# A Helical Minibinder Against a DUF4440 Protein

The starting design was a 66-residue minibinder that laid two helices across the strands of its target, a DUF4440 domain-containing protein from Alphaproteobacteria.

Target sequence: MADIAAEIETLEHRFMRAWMRREAGELRKLAARDFMMIVASEPSQLLDRPSFVEAMSGPFSCQGFRFNEVCVRKHGRSAWFTASAELELKIDRRDWTGKFWISDLWMKGRVKRGWKLVERSLARTDSDDKLPASIRHLQLWH

Starting binder sequence: MKKIFNMMLSVLILRAQVIKKASPKTRKRLKKNFQHKAAIYQDMVKEANDEYHQKKVEKVLKAVNS

Co-folded model of the target and the binder:
């Protein structure tokens, strides 16, 4: 009960390591089947779980991360994680390293007690760089 | 806390825009996830007695449900 922030932060580190190591199986263990990633750009980009897994195995790589200004709030079986983050990203070999706001929704199952990541929102805060075209074709809704 | 509320509101507004553009089938699923996030946000802003953000999230909810 008192450990919700530590628990969610541990899961956040596991998610980032799975991304960095391109571990599709581990990513699927952490992310819900209806997982969505939103990259807040102009226009915004939406990736579901299969699309993100494909993207991270190819053009959308993460080389490192550091979370700052972490906030975790739990309400019932849901938890909202937010952080300012320094992310070392590459998109189709282009450097997209910068500062980001991360907003994640985690939900806990009633029968299986594990937390699953249902949604990640990612917004670059240190420039107005657009998301490269190389991963836009993986979006389901745009 | 105000900074965090502004960020969370921005995410909700972004989700509302994505929902508007989605197909009818996809929209239903996206609305469900949006409602979970909005409920957490509403509880947080009510706990903080933040009338500004309470009114803002109500406007976003109306737009999504209309």
């Amino acid at each position: 009960m008192a450990d919700i922030a530590a628990e969610i932060e541990t899961l956040e580190h596991r998610f980032m390591r799975a991304w960095m190591r391109r571990e599709a199986g581990e990513l699927r263990k952490l992310a819900a089947r209806d997982f969505m990633m939103i990259v807040a750009s102009e226009p915004s980009q939406l990736l579901d779980r299969p699309s993100f897994v494909e993207a991270m195995s190819g053009p959308f790589s993460c080389q490192g991360f550091r979370f700052n200004e972490v906030c975790v709030r739990k309400h019932g079986r849901s938890a909202w994680f937010t952080a300012s983050a320094e992310l070392e990203l590459k998109i189709d070999r282009r450097d997209w390293t910068g500062k980001f706001w991360i907003s994640d929704l985690w939900m806990k199952g009633r029968v299986k007690r594990g937390w699953k990541l249902v949604e990640r929102s990612l917004a670059r805060t240190d420039s107005d760089d657009k998301l490269p075209a190389s991963i836009r074709h993986l979006q389901l809704w745009h | 806390m105000k900074k965090i509320f502004n960020m969370m509101l921005s995410v909700l507004i972004l989700r509302a825009q994505v929902i508007k553009k989605a197909s009818p089938k996809t929209r239903k699923r996206l609305k469900k996830n949006f409602q979970h996030k909005a409920a957490i946000y509403q509880d947080m802003v009510k706990e903080a007695n933040d009338e500004y953000h309470q009114k803002k999230v109500e406007k976003v909810l109306k737009a999504v449900n209309s």

On helix 1, binder M7 and M8 rested on target W101 and W80, respectively, while binder K3 and R15 formed salt bridges with target E69 and E119. Helix 2 ran from target D34 and M36, past L105 and W80, to R73. All structures and binding outcomes described here were computed predictions, not measurements.

## The hydrophobic faces of the helices

The first mutant, M8Q with Y41F, was predicted to roughly match the starting design. In helix 1, glutamine kept methionine's contact with target W80 and replaced packing against target T82 with a hydrogen bond. In helix 2, phenylalanine met target W80 as tyrosine had. The starting design remained the current lead, the best design so far and the parent of the next mutant.

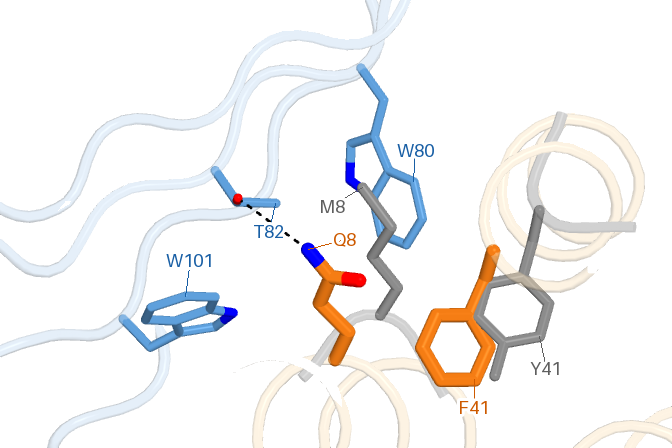
M8Q and Y41F near target W80, T82 and W101, with old side chains in gray, new ones in orange and target residues in blue. In every panel, a dashed line is a polar contact in that particular model; some don't hold up in repeat predictions, and the text doesn't count them.

With V11Y and M44R, the modelled association deteriorated. Binder V11 had sat against target S121, and binder M44 against target R73, but the mutant could not be placed reliably. Tyrosine may have been too bulky, or the new arginine may have repelled target R73.

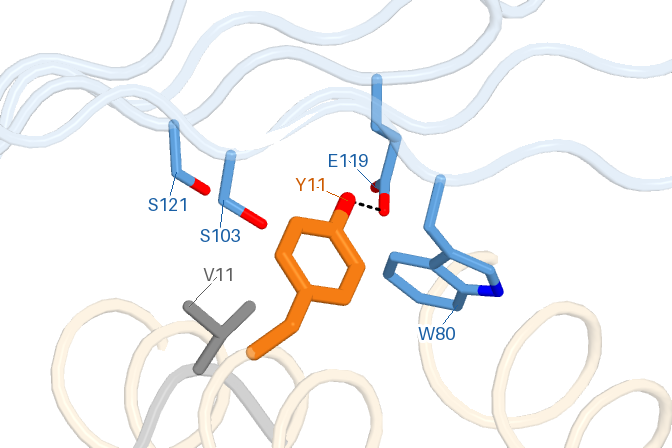
V11Y among target W80, S103, E119 and S121.

Predicted binding decreased with L12D and L30N. Binder L12 had only grazed target W80, while binder L30, in helix 2, had leaned on target M36. No dependable complex emerged. Both substitutions made a hydrophobic position polar, and either could have been responsible.

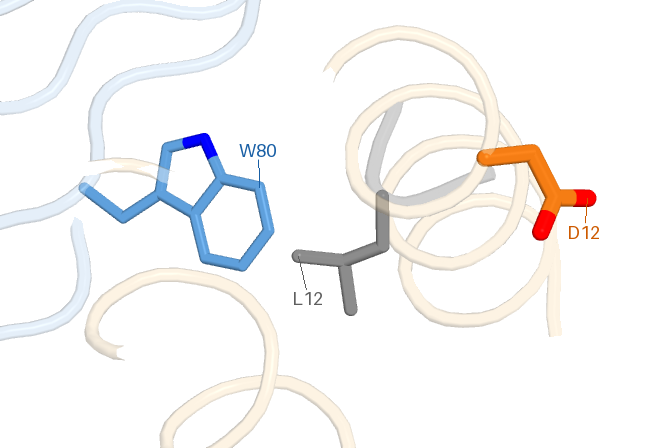
L12D near target W80, overlaid on the starting design's pose.

Introduced alone, I40L compromised the predicted affinity. From helix 2, the isoleucine had fitted among target H75, S78 and W80, whereas the leucine mutant's placement was uncertain. Since these side chains are isomers, shape probably mattered here as well as hydrophobicity.

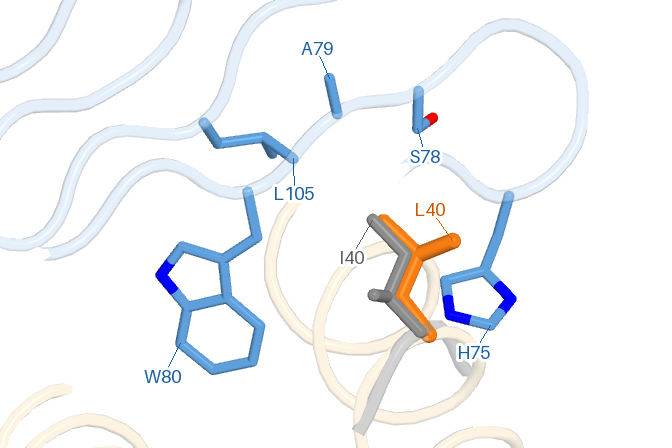
I40L overlaid on the starting pose, near target H75, S78, A79, W80 and L105.

## Along helix 1

The V18M mutant had a lower computed affinity than the current lead. Valine had touched target L46, and with methionine no clear binding arrangement was found. A longer, more flexible side chain may have been hard to accommodate there.

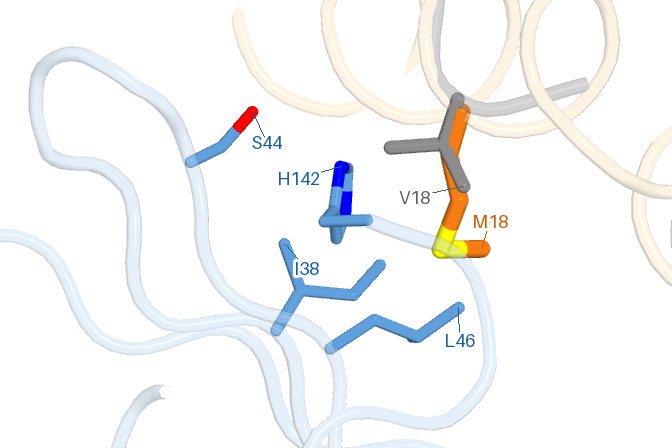
V18M superimposed on the starting pose, with target I38, S44, L46 and H142.

Together, K3E and K21E were predicted to disfavor complex formation. Binder K3 had paired with target E69, while binder K21 had no regular partner. The mutant's position was unresolved, but turning a salt bridge into a pair of like charges was a plausible cause. A contribution from K21E could not be excluded.

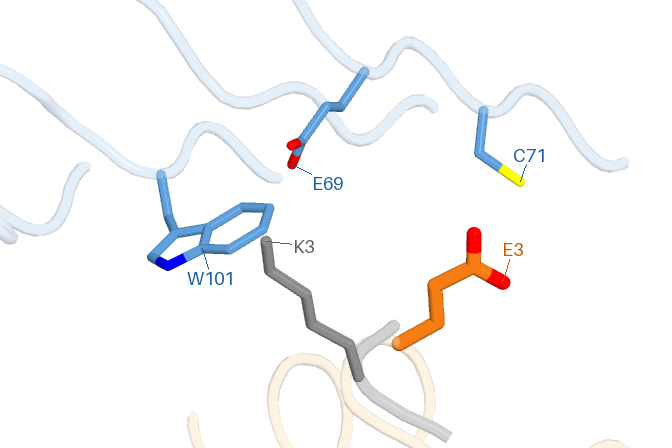
K3E overlaid on the starting pose, near target E69, C71 and W101.

The mutant carrying M1D and M8F was predicted to underperform the current lead. Binder M1, in the terminal loop, had made no lasting contact, whereas binder M8 had lain against target W80 and T82. A rigid ring may have crowded that site, although no trustworthy structure was available and the substitutions were not separated. The starting design was still the current lead.

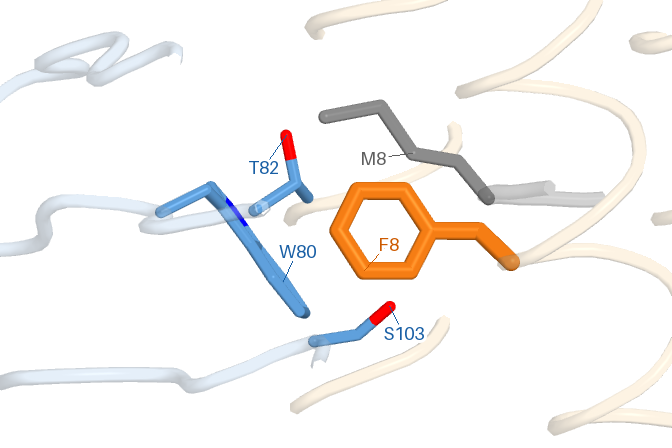
M8F beside target W80, T82 and S103.

## The charged residues of helix 2

With K37M, the modelled association improved greatly. Lysine had packed against target W80 and L105, hydrogen-bonded to S103 and formed a salt bridge with E119. Methionine kept only the packing, and binder Y41 lost its contact with target W80.

Burying a charge means stripping away its water, and lysine's polar contacts may not have repaid that cost. Methionine offered a similar reach without the charge. This mutant became the current lead.

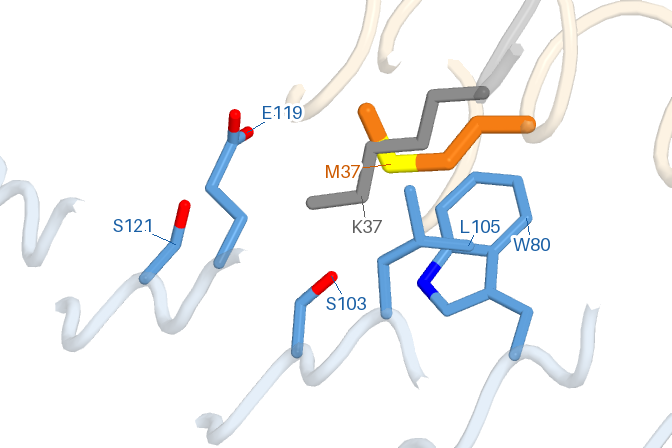
K37M among target W80, S103, L105, E119 and S121.

Computed binding decreased with E47I. Glutamate had formed a salt bridge with target R73, whereas isoleucine found no stable partner. Binder I40 gained contact with that arginine, apparently without making up the loss. This charge pair, unlike the one at binder position 37, seemed worth keeping.

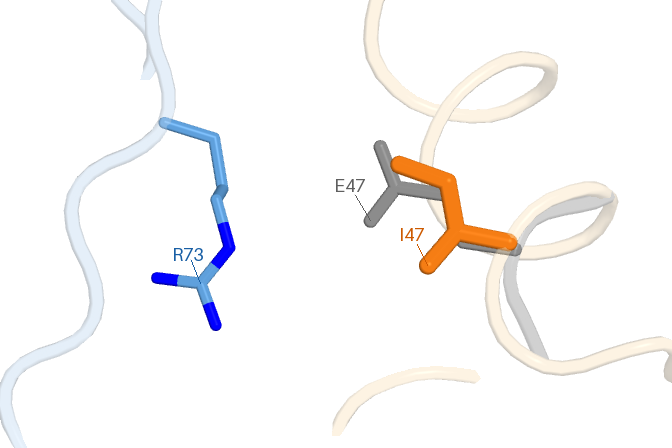
E47I beside target R73.

Introducing R29Y compromised the expected affinity. Arginine had lain against target D34 and M36. Tyrosine kept those contacts and added hydrogen bonds to the backbone of target D34 and V118, so the contacts alone did not explain the result. Losing a positive charge beside the acidic D34 was one possible reason.

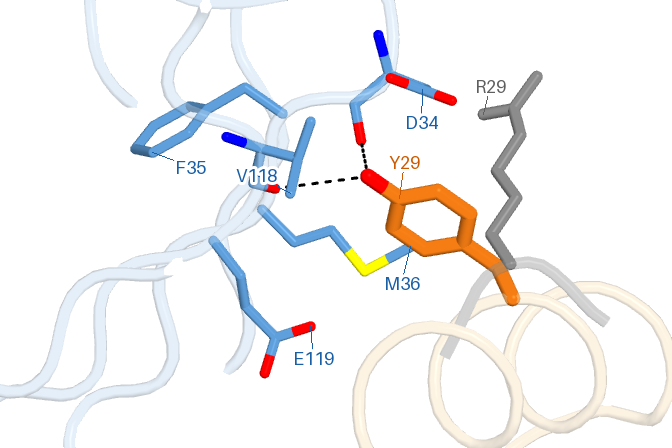
R29Y near target D34, F35, M36, V118 and E119.

The mutant combining S10A and R29K had a higher predicted affinity and became the current lead. Lysine stayed against target D34, preserving the positive charge, but left target M36. Binder I40 gained contact with target R73. Neither serine nor alanine at binder position 10 touched the target consistently, though alanine may have stabilized helix 1. The gain could not be assigned to either substitution alone.

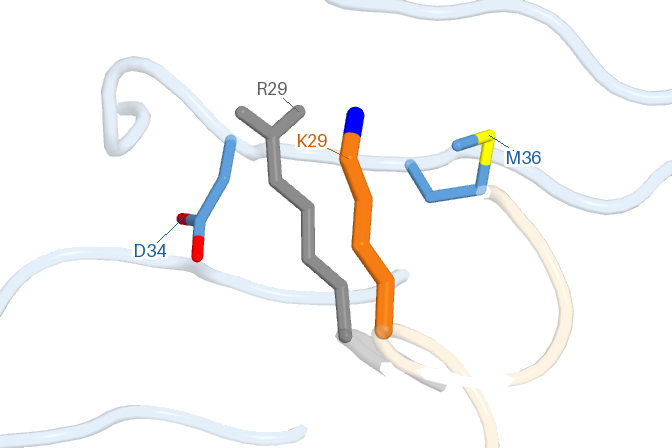
R29K beside target D34 and M36.

## Around the target's tryptophans

On its own, M8Q was predicted to favor complex formation, and it was carried forward. In the current lead, methionine had touched only target W80. Glutamine kept that contact and also packed against and hydrogen-bonded to target T82, suggesting that an amide suited this hydroxyl beside an aromatic ring. Elsewhere, binder A10, R15 and Y41 gained contacts with target W101, S103 and W80, respectively, while binder I4, V11 and A39 lost theirs with target W101, W80 and H75.

The hydrogen bond to target T82 had brought no net gain in the first mutant. Either Y41F had masked a benefit, or the benefit depended on the substitutions adopted since.

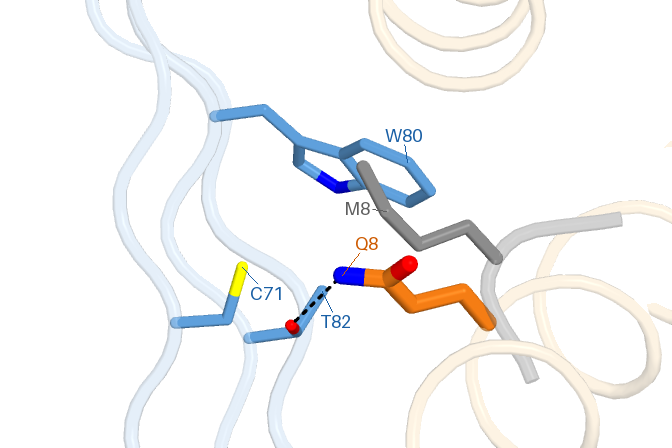
M8Q near target C71, W80 and T82.

The N6W and I40V mutant roughly matched the current lead in predicted binding and was not kept. In helix 1, tryptophan reached target W101 and L140, where asparagine had no consistent contact. Valine retained target R73, H75 and W80 but lost A79, and binder A39 regained target H75. Valine shares isoleucine's β-branching, which might explain why it fared differently from leucine, although N6W could have offset a loss.

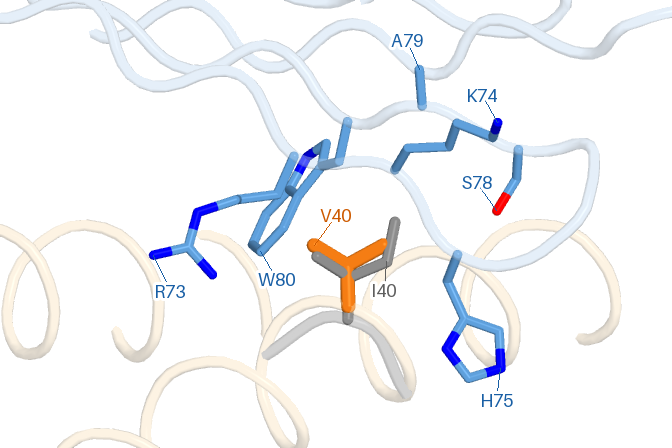
I40V among target R73, K74, H75, S78, A79 and W80.

## The flanks of helix 1

With Q17E, the modelled association seemed to hold, and the current lead was unchanged. Glutamine's hydrogen bond to target S134 disappeared with nothing in its place, as did the bond from binder R15 to target S103. Neither appeared essential.

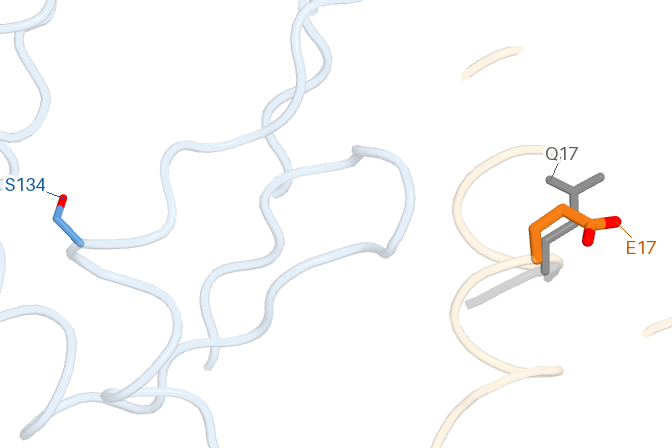
Q17E beside target S134.

Predicted binding decreased sharply with L12E. In the current lead, leucine packed against target W80, but glutamate made no lasting contact. Binder Q8 also switched from target T82 to S103, and binder A10 left target W101, while binder I4 and K29 picked up target W101 and M36. A carboxylate probably made a poor neighbor for the tryptophan ring, consistent with the earlier mutant containing L12D.

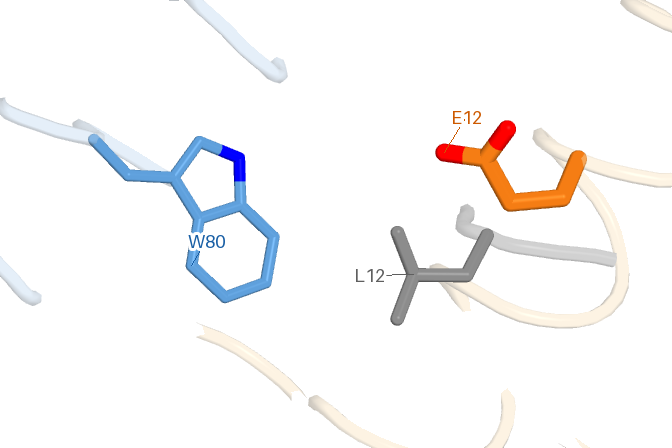
L12E beside target W80.

## The end of helix 2 and the adjoining loop

Introduced together, I13V and D43H roughly conserved the predicted affinity and were not adopted. In helix 1, the shorter valine lost contact with target L138. In helix 2, histidine packed against target H75, to which aspartate had hydrogen-bonded. Binder R15 also lost its hydrogen bonds to target S103 and S121. These contacts seemed dispensable, unless opposing effects cancelled.

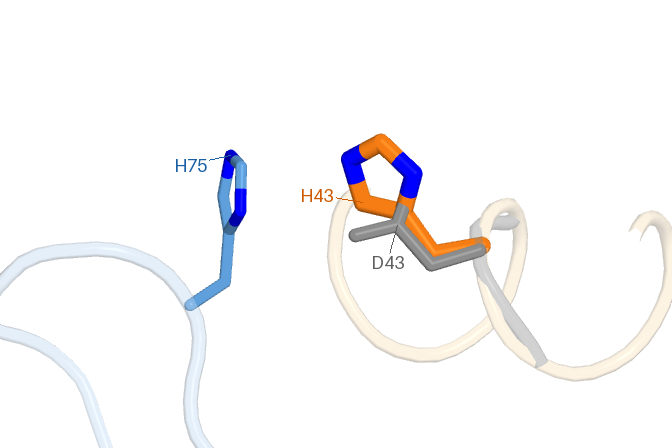
D43H beside target H75.

The N49G mutant had a computed affinity similar to that of the current lead and did not replace it. Neither residue at this loop position engaged the target. The bond from binder R15 to target S103 again vanished without evident cost.

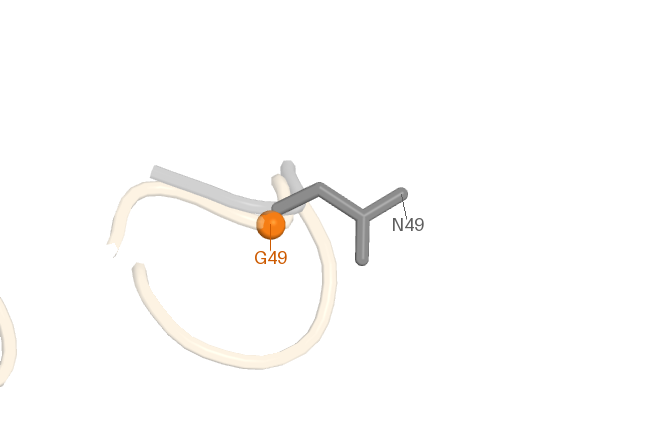
N49G, with no target residue close enough to be drawn.

## What the target wants from a binder

The best design carried M8Q, S10A, R29K and K37M. It had a confidently modelled interface and was predicted to bind far better than the starting design.

Final binder sequence: MKKIFNMQLAVLILRAQVIKKASPKTRKKLKKNFQHMAAIYQDMVKEANDEYHQKKVEKVLKAVNS

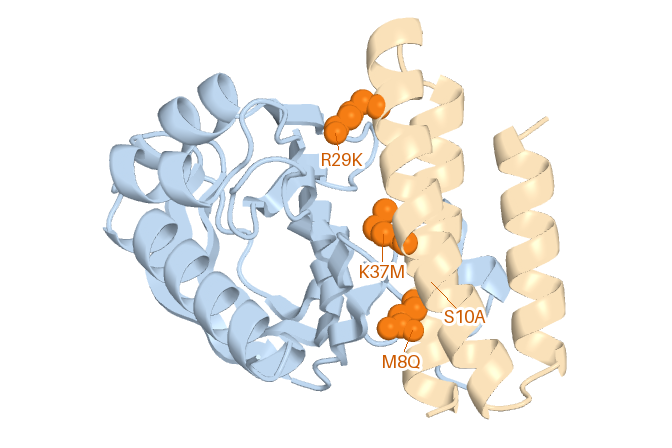
The final complex, with the target in pale blue, the binder in pale orange and the side chains that differ from the start as orange spheres.

The predictions favored hydrophobic binder residues around target W80 and L105: above all methionine in place of lysine at 37, along with leucine at 12 and a β-branched residue at 40. In that setting, they preferred glutamine at binder position 8, within reach of target T82. Around this core they favored complementary charges, most clearly binder E47 against target R73, and less certainly binder K3 and K29 against target E69 and D34. Alanine at binder position 10 was tested only alongside K29.

The predictions argued against an acid at binder position 12, methionine at 18, tyrosine at 29 and leucine at 40. Aromatic rings at 8 and 11 were also suspect, though seen only in paired substitutions. Overall, matching each side chain's shape and charge to its surroundings was a better guide to predicted binding than adding hydrogen bonds.